Fitting an antibody to the hydrophobic patch and charged rim of SdhE

A binder at this site on the bacterial FAD assembly factor SdhE had to reconcile two kinds of chemistry. Helices presented the hydrophobic side chains F25, L26, L59, F60, F61 and L79, while around them lay the charges of R21, E22, D62, E63, K82 and K83. Burying nonpolar surface is generally favorable, but taking water from a charged group is costly unless a partner replaces it. All structures and binding outcomes described here were computed predictions, not measurements.

The target sequence: MESLSTFKKRLLYQSQHRGMREMDFLLGAFGERIQRMPRSELKEFEFLLSFSDQTLYSLFFDEGPLPEGVSKSLVKEVLTFKKM

The starting antibody Fv: VH: QVQLKESGPGLVAPSQSLSITCTVSGFSHTSKQRHWVRQPPGKGLEWLGVIYGRGLVFYNSALMSRVSISKDNSKSQVFLKMKSLQTDDTAMYYCARMPGYRSSSGPDGDYWGQGTSVTVSS VL: QAVVTQESALTTSPGETVTLTCRSSTGAHTDGRYFNWVQEKPDHLFTGLIGGKSNQVPGVPARFSGSLIGDKAALTITGAQTEDEAIYFCALDTIRYNVFGGGTKLTVL

Folding the sequences together gives this model.
């Protein structure tokens, strides 16, 4: 089983290195929240990160549908997380 | 096809608040980003802020204490509110959808409203 | 916050190729730093020309093209026409904020 520390580092890296500027900005900024997440929430975030940039752009920047299985509360957290 | 129209008060007294509505019309009911921009008489453009379709909002840092942007999707409207107006807030105020990156959706169109004049005067 | 600098004025002639430039104080362009180009004609008529990764806005005449050259954005008008006399603004787009340059007044004589 992946350690919690290793899991957090991997998800932080993945959230910051998607290659699309909007996703790197939004998900990368949210990545600092990862440090305080329990494993169950990290698994929800990992699932969110499994979707394409096109799908996630539609979700966060347009009003696209919530993909099946994606946590509604997590999406709200990403949208409300501020990072100046 | 997509049209943006600003509606505002025209004349505002100093220290009062400004409220401008941007109404989106046409066939598209898209939730794309909407920017607010102003142009003082004889001067260039000043960006005020943006609201993205899911409600993510950013402001010009020099103005963020006085500016609020919100929207009502059921009415296809975006709102600009500014408080504590002074005479140097006199400008044309525009809402706009600026070109952005959306390779899968094709290029975003660029749409500017005709603007609404706001004069801050005693 | 970034400062965006443009030439204040340029003069060209019909049929000539002219290039307007736009520089951000925060340095070189990247995938996270786009420049939009907007044309202002009399009576506050604004038309977007270039956006995203220097892509032409649909419906804009083919003579307008955008590019990124070193630390600058460039708007090139290949074969300028008298109706191209206008003020041209560039805007740095960083998702979180936009900064307009002061505008370039293009005269076509």
């Amino acid at each position: 089983m992946e350690s919690l520390s290793t899991f957090k580092k991997r998800l932080l890296y993945q959230s910051q290195h998607r290659g699309m500027r909007e996703m790197d900005f939004l998900l990368g900024a949210f990545g600092e929240r990862i440090q305080r997440m329990p494993r169950s929430e990290l698994k929800e975030f990992e699932f969110l990160l499994s979707f394409s940039d096109q799908t996630l752009y539609s979700l966060f920047f347009d009003e696209g549908p919530l993909p099946e299985g994606v946590s509604k509360s997590l999406v709200k957290e990403v949208l409300t997380f501020k990072k100046m | 096809q997509v049209q943006l129209k600003e509606s505002g008060p025209g004349l505002v007294a100093p220290s009062q608040s400004l409220s401008i509505t941007c109404t989106v019309s046409g066939f598209s009911h898209t939730s794309k980003q909407r920017h607010w921009v102003r142009q003082p008489p004889g001067k260039g453009l000043e960006w005020l802020g943006v609201i993205y379709g899911r409600g993510l909002v950013f402001y010009n840092s020099a103005l963020m204490s006085r500016v609020s942007i919100s929207k009502d999707n059921s009415k296809s409207q975006v709102f600009l509110k500014m408080k504590s107006l002074q005479t140097d807030d006199t400008a044309m105020y525009y809402c706009a959808r600026m070109p952005g990156y959306r390779s899968s959706s094709g290029p975003d169109g660029d749409y500017w409203g005709q603007g609404t004049s706001v004069t801050v005067s005693s | 916050q970034a400062v965006v600098t443009q030439e204040s004025a340029l003069t060209t002639s019909p049929g000539e190729t002219v290039t307007l430039t736009c520089r951000s104080s925060t340095g070189a362009h990247t995938d996270g730093r786009y420049f939009n180009w907007v044309q202002e004609k009399p009576d506050h008529l604004f038309t977007g020309l270039i956006g995203g990764k220097s892509n032409q806005v649909p419906g804009v005449p083919a003579r307008f093209s955008g590019s990124l050259i070193g630390d600058k954005a460039a708007l090139t008008i290949t074969g300028a026409q008298t109706e191209d006399e206008a003020i041209y603004f560039c805007a740095l787009d960083t998702i979180r904020y936009n900064v307009f340059g002061g505008g370039t007044k293009l005269t076509v004589l």

Numbering is sequential along each chain and follows no antibody scheme. Binder residues are marked VH or VL, and unmarked residues belong to the target. Each design was made from the template, meaning the best design up to that point, and compared with it.

The first mutation, VH Y101V, replaced a CDR-H3 tyrosine that rested against M20. The design came out level with the template in the prediction and was not kept. Valine made no lasting contact with the target, which suggested that the ring's contact with M20 was worth little.

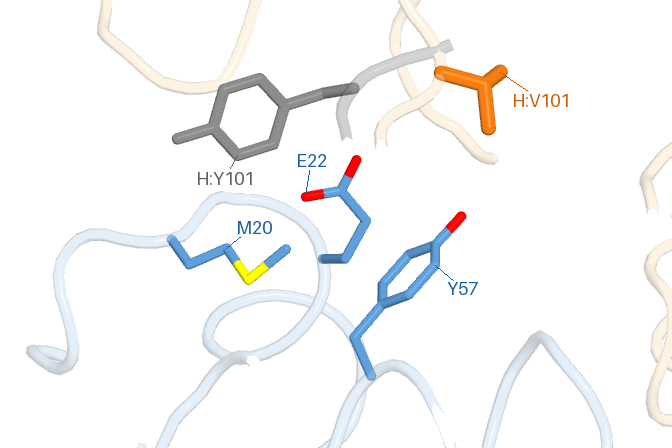
VH Y101V is shown with M20, E22 and Y57, with the old side chain in gray, the new one in orange and target residues in blue. Each close-up shows one of several predicted models, with close polar atoms joined by dashes; the text goes by what most predictions agree on, which may be fewer bonds.

VH V57T altered a CDR-H2 residue that had no regular contact with SdhE. Predicted binding was essentially unchanged, and valine stayed. Threonine, similar in shape but polar, also remained clear of the target, so its hydroxyl apparently had nothing to add.

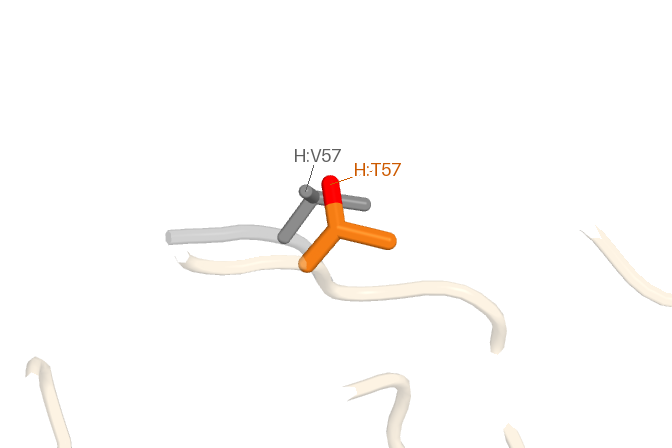
VH V57T is shown with no target residue near enough to draw.

In CDR-H1, VH S31G removed a serine side chain from a position that only grazed F61, D62 and E63. There was no appreciable predicted gain or loss, and the template stood. Glycine brushed the same residues, implying that the serine hydroxyl did little work.

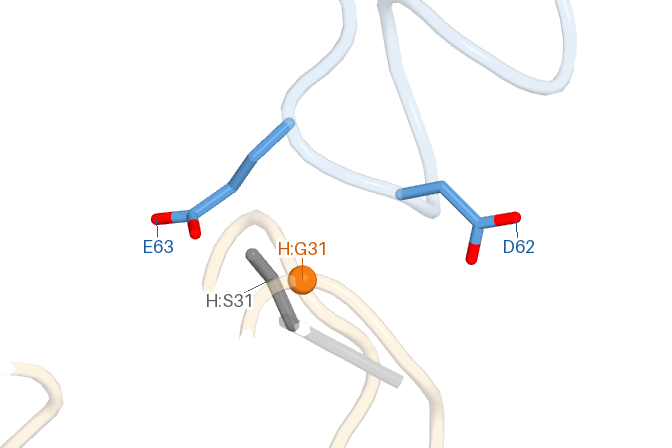
VH S31G is shown beside D62 and E63.

VH S31V put a branched, nonpolar side chain in place of the same lightly touching serine. This design scored about even with the template and was set aside. Valine skimmed only E63, and the salt bridge from VH K32 to D62 disappeared. That exposed ion pair was probably a minor contributor.

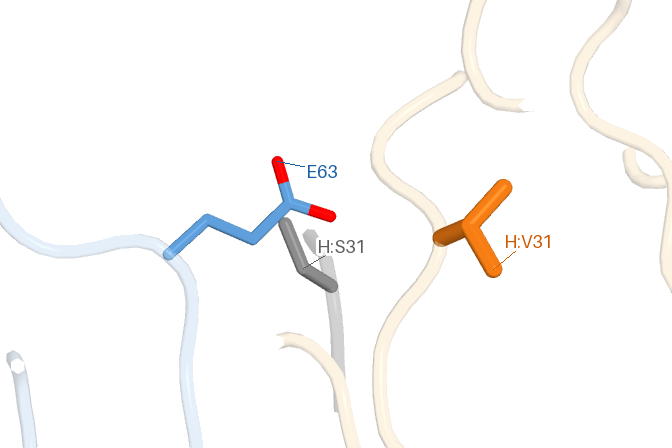
VH S31V is shown beside E63.

VL Y34P exchanged a CDR-L1 tyrosine, which lay against R21, for proline. The design came out ahead in the prediction and became the template. Proline itself made no steady contact, but the interface rearranged. VH R54 gained a backbone-to-backbone hydrogen bond with D62, VH L56 reached L26, and VH R102 took over from VH Y101 against M20. The VH K32 salt bridge and the hydrogen bond from the VL G32 backbone to R21 were lost. Removing the ring or stiffening the loop may have let the heavy chain seat itself better.

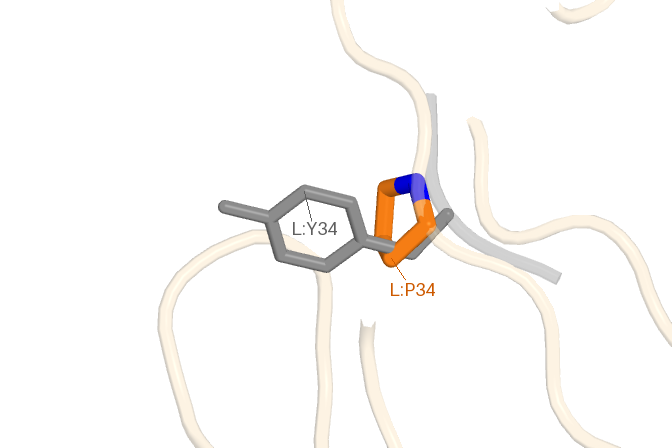
VL Y34P is shown with the old binder laid onto the new pose and no target residue near enough to draw.

VH R102F replaced a CDR-H3 arginine that lay along M20, E22 and Y57 and formed a salt bridge with E22. A large predicted loss followed, and the mutation was dropped. Phenylalanine kept M20 and Y57 but left E22 for D53 and Q54. VH R54 and VH Y101 picked up contacts with F61 and M20, respectively, while the links from VH R54 to D62 and VH L56 to L26 vanished. A wholly nonpolar ring may have suited the surroundings of E22 poorly and shifted the pose.

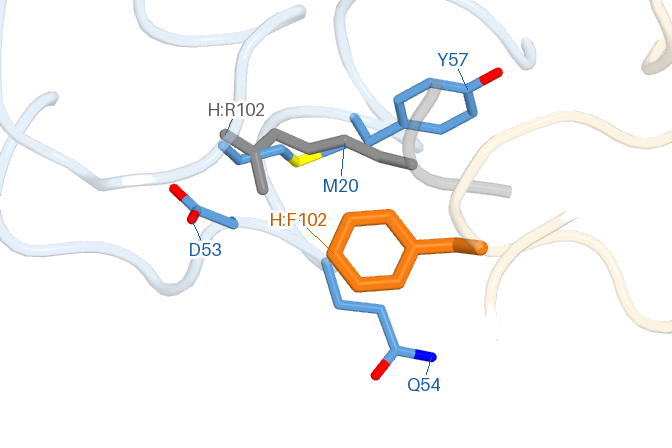
VH R102F is shown with M20, D53, Q54 and Y57, with the old binder laid onto the new pose.

VH F58Y added a hydroxyl to a CDR-H2 ring that sat against F25 and K83. The design scored far below the template and was discarded. No reliable pose emerged, so the new contacts could not be read. The hydroxyl may have lacked either room or a hydrogen-bonding partner beside the hydrophobic patch.

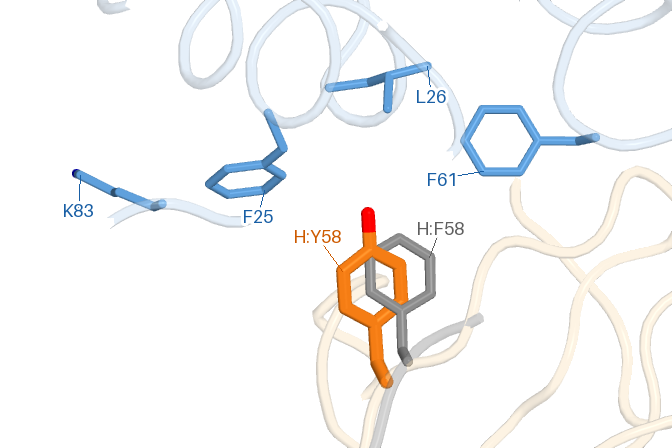
VH F58Y is shown with F25, L26, F61 and K83.

VH R54L changed a CDR-H2 arginine that hydrogen-bonded to the backbones of L59 and G64, leaned on F60, E63 and L79, and met D62 backbone to backbone. This design fell far behind in the prediction and was not retained. Its position on the target was uncertain. Leucine has no side-chain hydrogen-bond donors, so it presumably could not replace the arginine's hold on the target backbone.

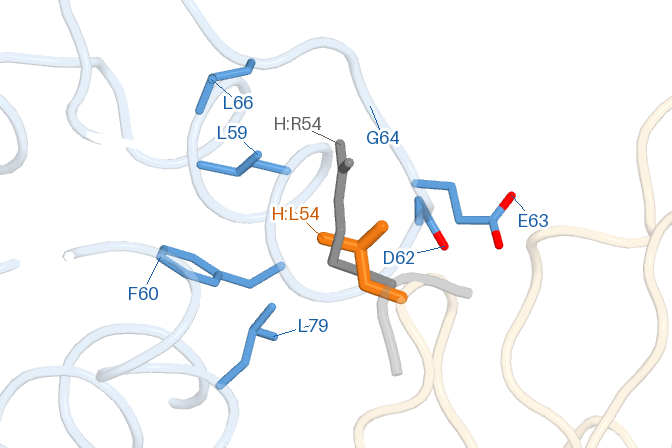
VH R54L is shown with L59, F60, D62, E63, G64, L66 and L79.

VL N98W placed tryptophan at a CDR-L3 position where asparagine had no sustained contact with SdhE. The result was a predicted gain, and the design became the new template. Tryptophan did not engage the target either, but VL R96 and the framework residue VH M64 both gained contact with M84. The effect was probably indirect, perhaps through firmer packing within the antibody, though the contacts did not reveal how.

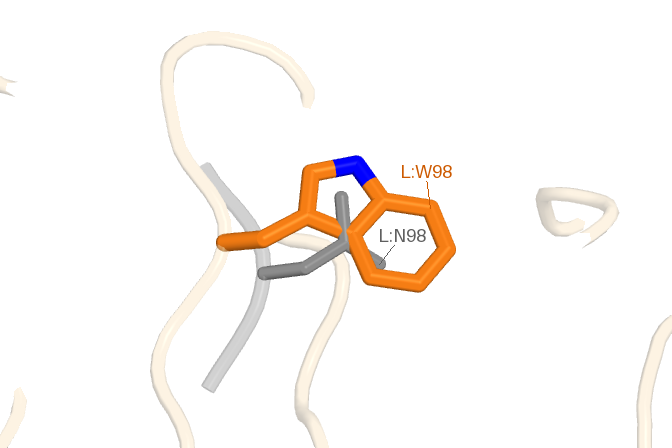
VL N98W is shown with no target residue near enough to draw.

VH S31T added a methyl group to the serine that now just brushed D62 and E63. The prediction did not separate design from template, so serine remained. Threonine settled against E63, but a small contact with an exposed glutamate seemingly counted for little.

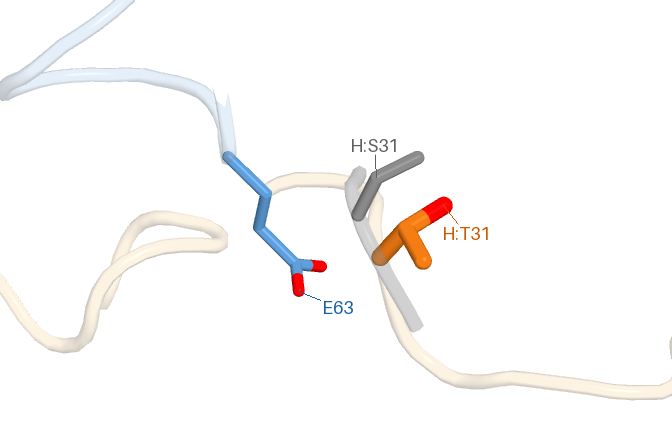
VH S31T is shown beside E63.

VH S31G was then tried on this newer template, again removing the serine at the edge of D62 and E63. The two tied in the prediction, and the mutation was not kept. Glycine made the same faint contacts, consistent with a peripheral position indifferent among small residues.

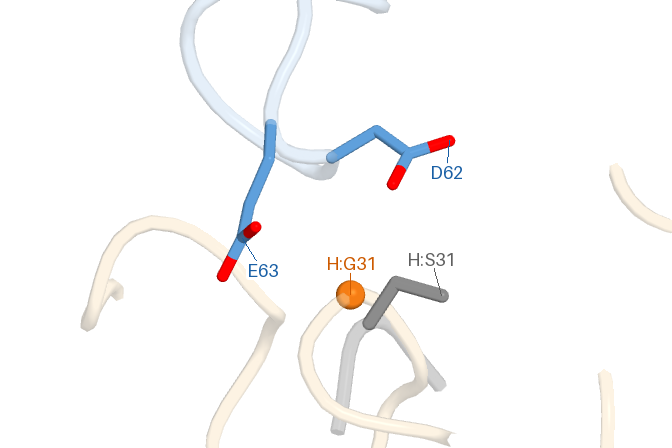
VH S31G is shown on the newer template with D62 and E63.

VH R54I substituted isoleucine for the arginine that bonded to the L59, D62 and G64 backbones and touched L59, F60, E63 and L79. The design scored below the template and was rejected. Isoleucine still lay against L59, F60 and L79 but made none of the hydrogen bonds. Farther away, VH M64 let go of K82 and M84, and VL R96 lost its bond to the M84 backbone. As with leucine, hydrophobic bulk appeared to be no substitute for arginine's polar tip.

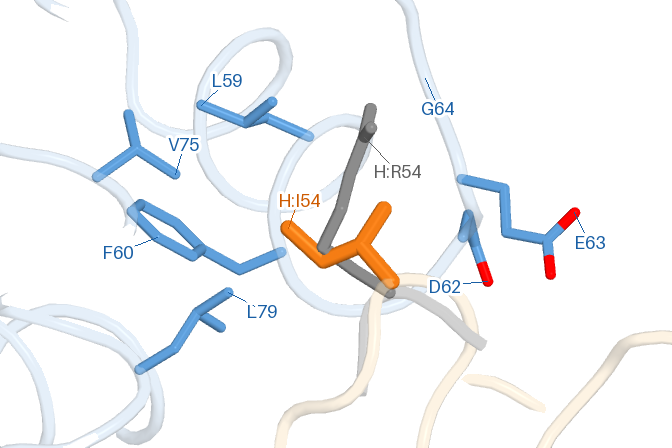
VH R54I is shown with L59, F60, D62, E63, G64, V75 and L79.

VH G53Y introduced a ring at a CDR-H2 glycine that by then only skirted F61, D62 and E63. The design came out ahead in the prediction and took over as template. Tyrosine lay across D62 and E63, while neighboring VH R54 gave up its contacts with F60 and E63. The ring likely covered loop surface that glycine could not reach, while being polar enough for acidic surroundings.

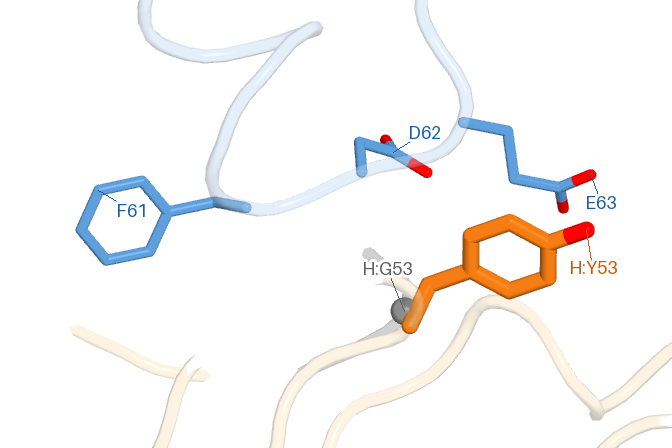
VH G53Y is shown with F61, D62 and E63.

VH Y53H swapped that tyrosine, resting on D62 and E63, for histidine. Predicted binding held steady, and tyrosine was retained. Histidine covered the same residues, suggesting that a flat, partly polar ring mattered more than tyrosine in particular.

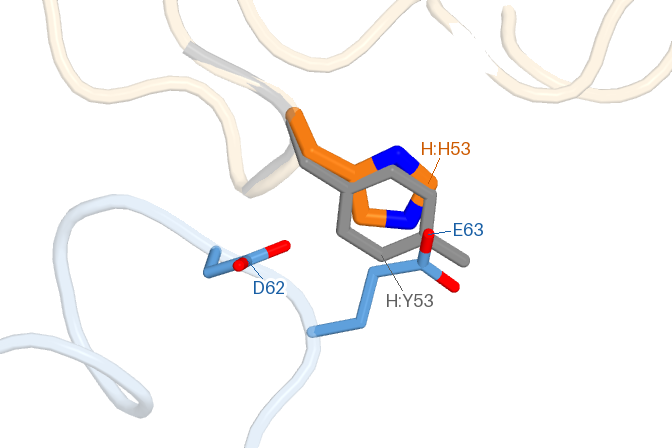
VH Y53H is shown with D62 and E63.

VH R102Y replaced the arginine that still spanned M20, E22 and Y57 and paired with the charge of E22. The design scored on a par with the template, which stayed in place. Tyrosine touched all the same residues without a salt bridge. VL D93 gained a backbone hydrogen bond to R21 and VL I95 met F25, while VH L56 lost F60 and VH F58 lost F61. A positive charge thus seemed dispensable here. The hydroxyl may have kept tyrosine beside E22 where phenylalanine had strayed, although the two were tried on different templates.

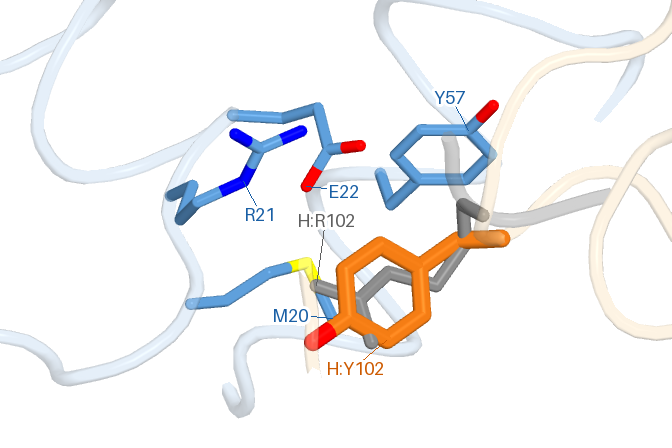
VH R102Y is shown with M20, R21, E22 and Y57.

VH L56E put a carboxylate in place of a CDR-H2 leucine nestled among L26, F60, F61, L79 and K83. The predicted loss was large, and leucine stayed. The complex could not be modelled with confidence. Burying a charge in this mostly hydrophobic pocket probably cost more than nearby K83 could repay.

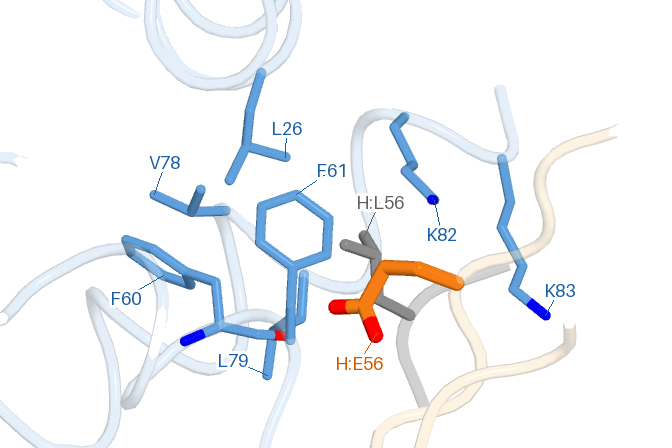
VH L56E is shown with L26, F60, F61, V78, L79, K82 and K83.

VH L56W offered the same pocket a larger hydrophobic residue in place of leucine. The design came out far behind in the prediction and was abandoned. Again no dependable pose was found. The indole was probably too bulky, so the pocket appeared to select for size as well as nonpolar character.

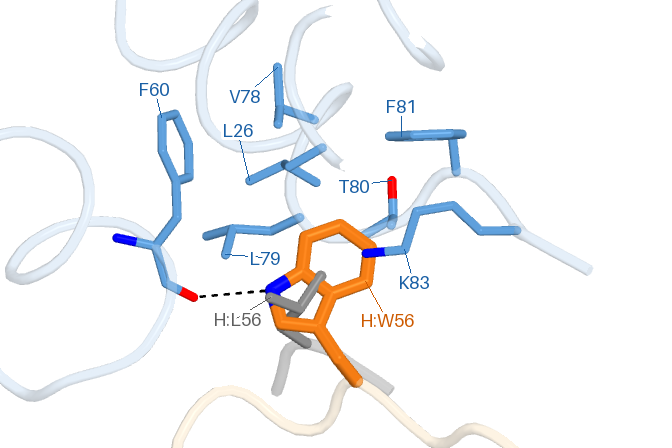
VH L56W is shown with L26, F60, V78, L79, T80, F81 and K83.

VL D31E lengthened a CDR-L1 aspartate that formed a salt bridge with R21. The prediction showed no real change, and aspartate was kept. Glutamate held no stable contact with the target, so this bridge too seemed to contribute little.

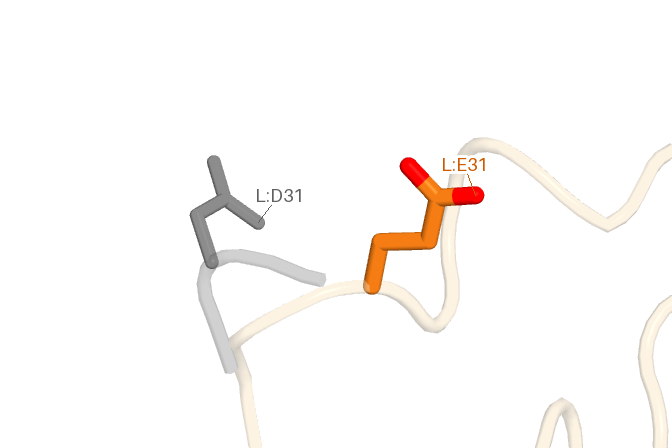
VL D31E is shown with the old binder laid onto the new pose and no target residue near enough to draw.

The best design overall carried VL Y34P, VL N98W and VH G53Y. It scored far above the starting antibody, and its interface was predicted with confidence.

Its sequence: VH: QVQLKESGPGLVAPSQSLSITCTVSGFSHTSKQRHWVRQPPGKGLEWLGVIYYRGLVFYNSALMSRVSISKDNSKSQVFLKMKSLQTDDTAMYYCARMPGYRSSSGPDGDYWGQGTSVTVSS VL: QAVVTQESALTTSPGETVTLTCRSSTGAHTDGRPFNWVQEKPDHLFTGLIGGKSNQVPGVPARFSGSLIGDKAALTITGAQTEDEAIYFCALDTIRYWVFGGGTKLTVL

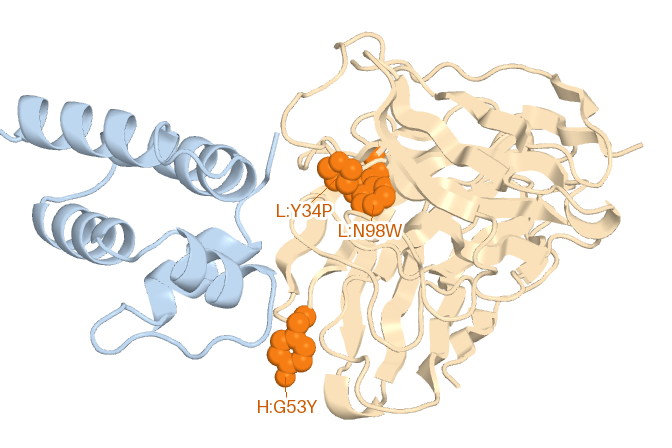
The final complex is shown with the target in pale blue, the binder in pale orange and the side chains that differ from the start as orange spheres.

The predictions placed the core of this interface in CDR-H2. They favored leucine at VH 56 in the pocket formed by L26, F60, F61 and L79, phenylalanine at VH 58 against F25 and F61, and arginine at VH 54 to bond with the L59 and G64 backbones. At VH 53 they preferred a polar ring, tyrosine or histidine, over D62 and E63. At VH 102, arginine or tyrosine suited the surface of M20, E22 and Y57. The light chain covered R21, E22, F25 and M84, and was predicted to benefit from proline at VL 34 and tryptophan at VL 98, although neither made lasting contact with the target.

The changes to avoid, by the same predictions, were a negative charge or a bulky ring at VH 56, a hydroxyl on the VH 58 ring, an aliphatic residue at VH 54 and phenylalanine at VH 102. The substitutions tried at VH 31, VH 57, VH 101 and VL 31 made little difference. Overall, the predictions favored a close hydrophobic fit and hydrogen bonds to the target backbone over salt bridges at the rim.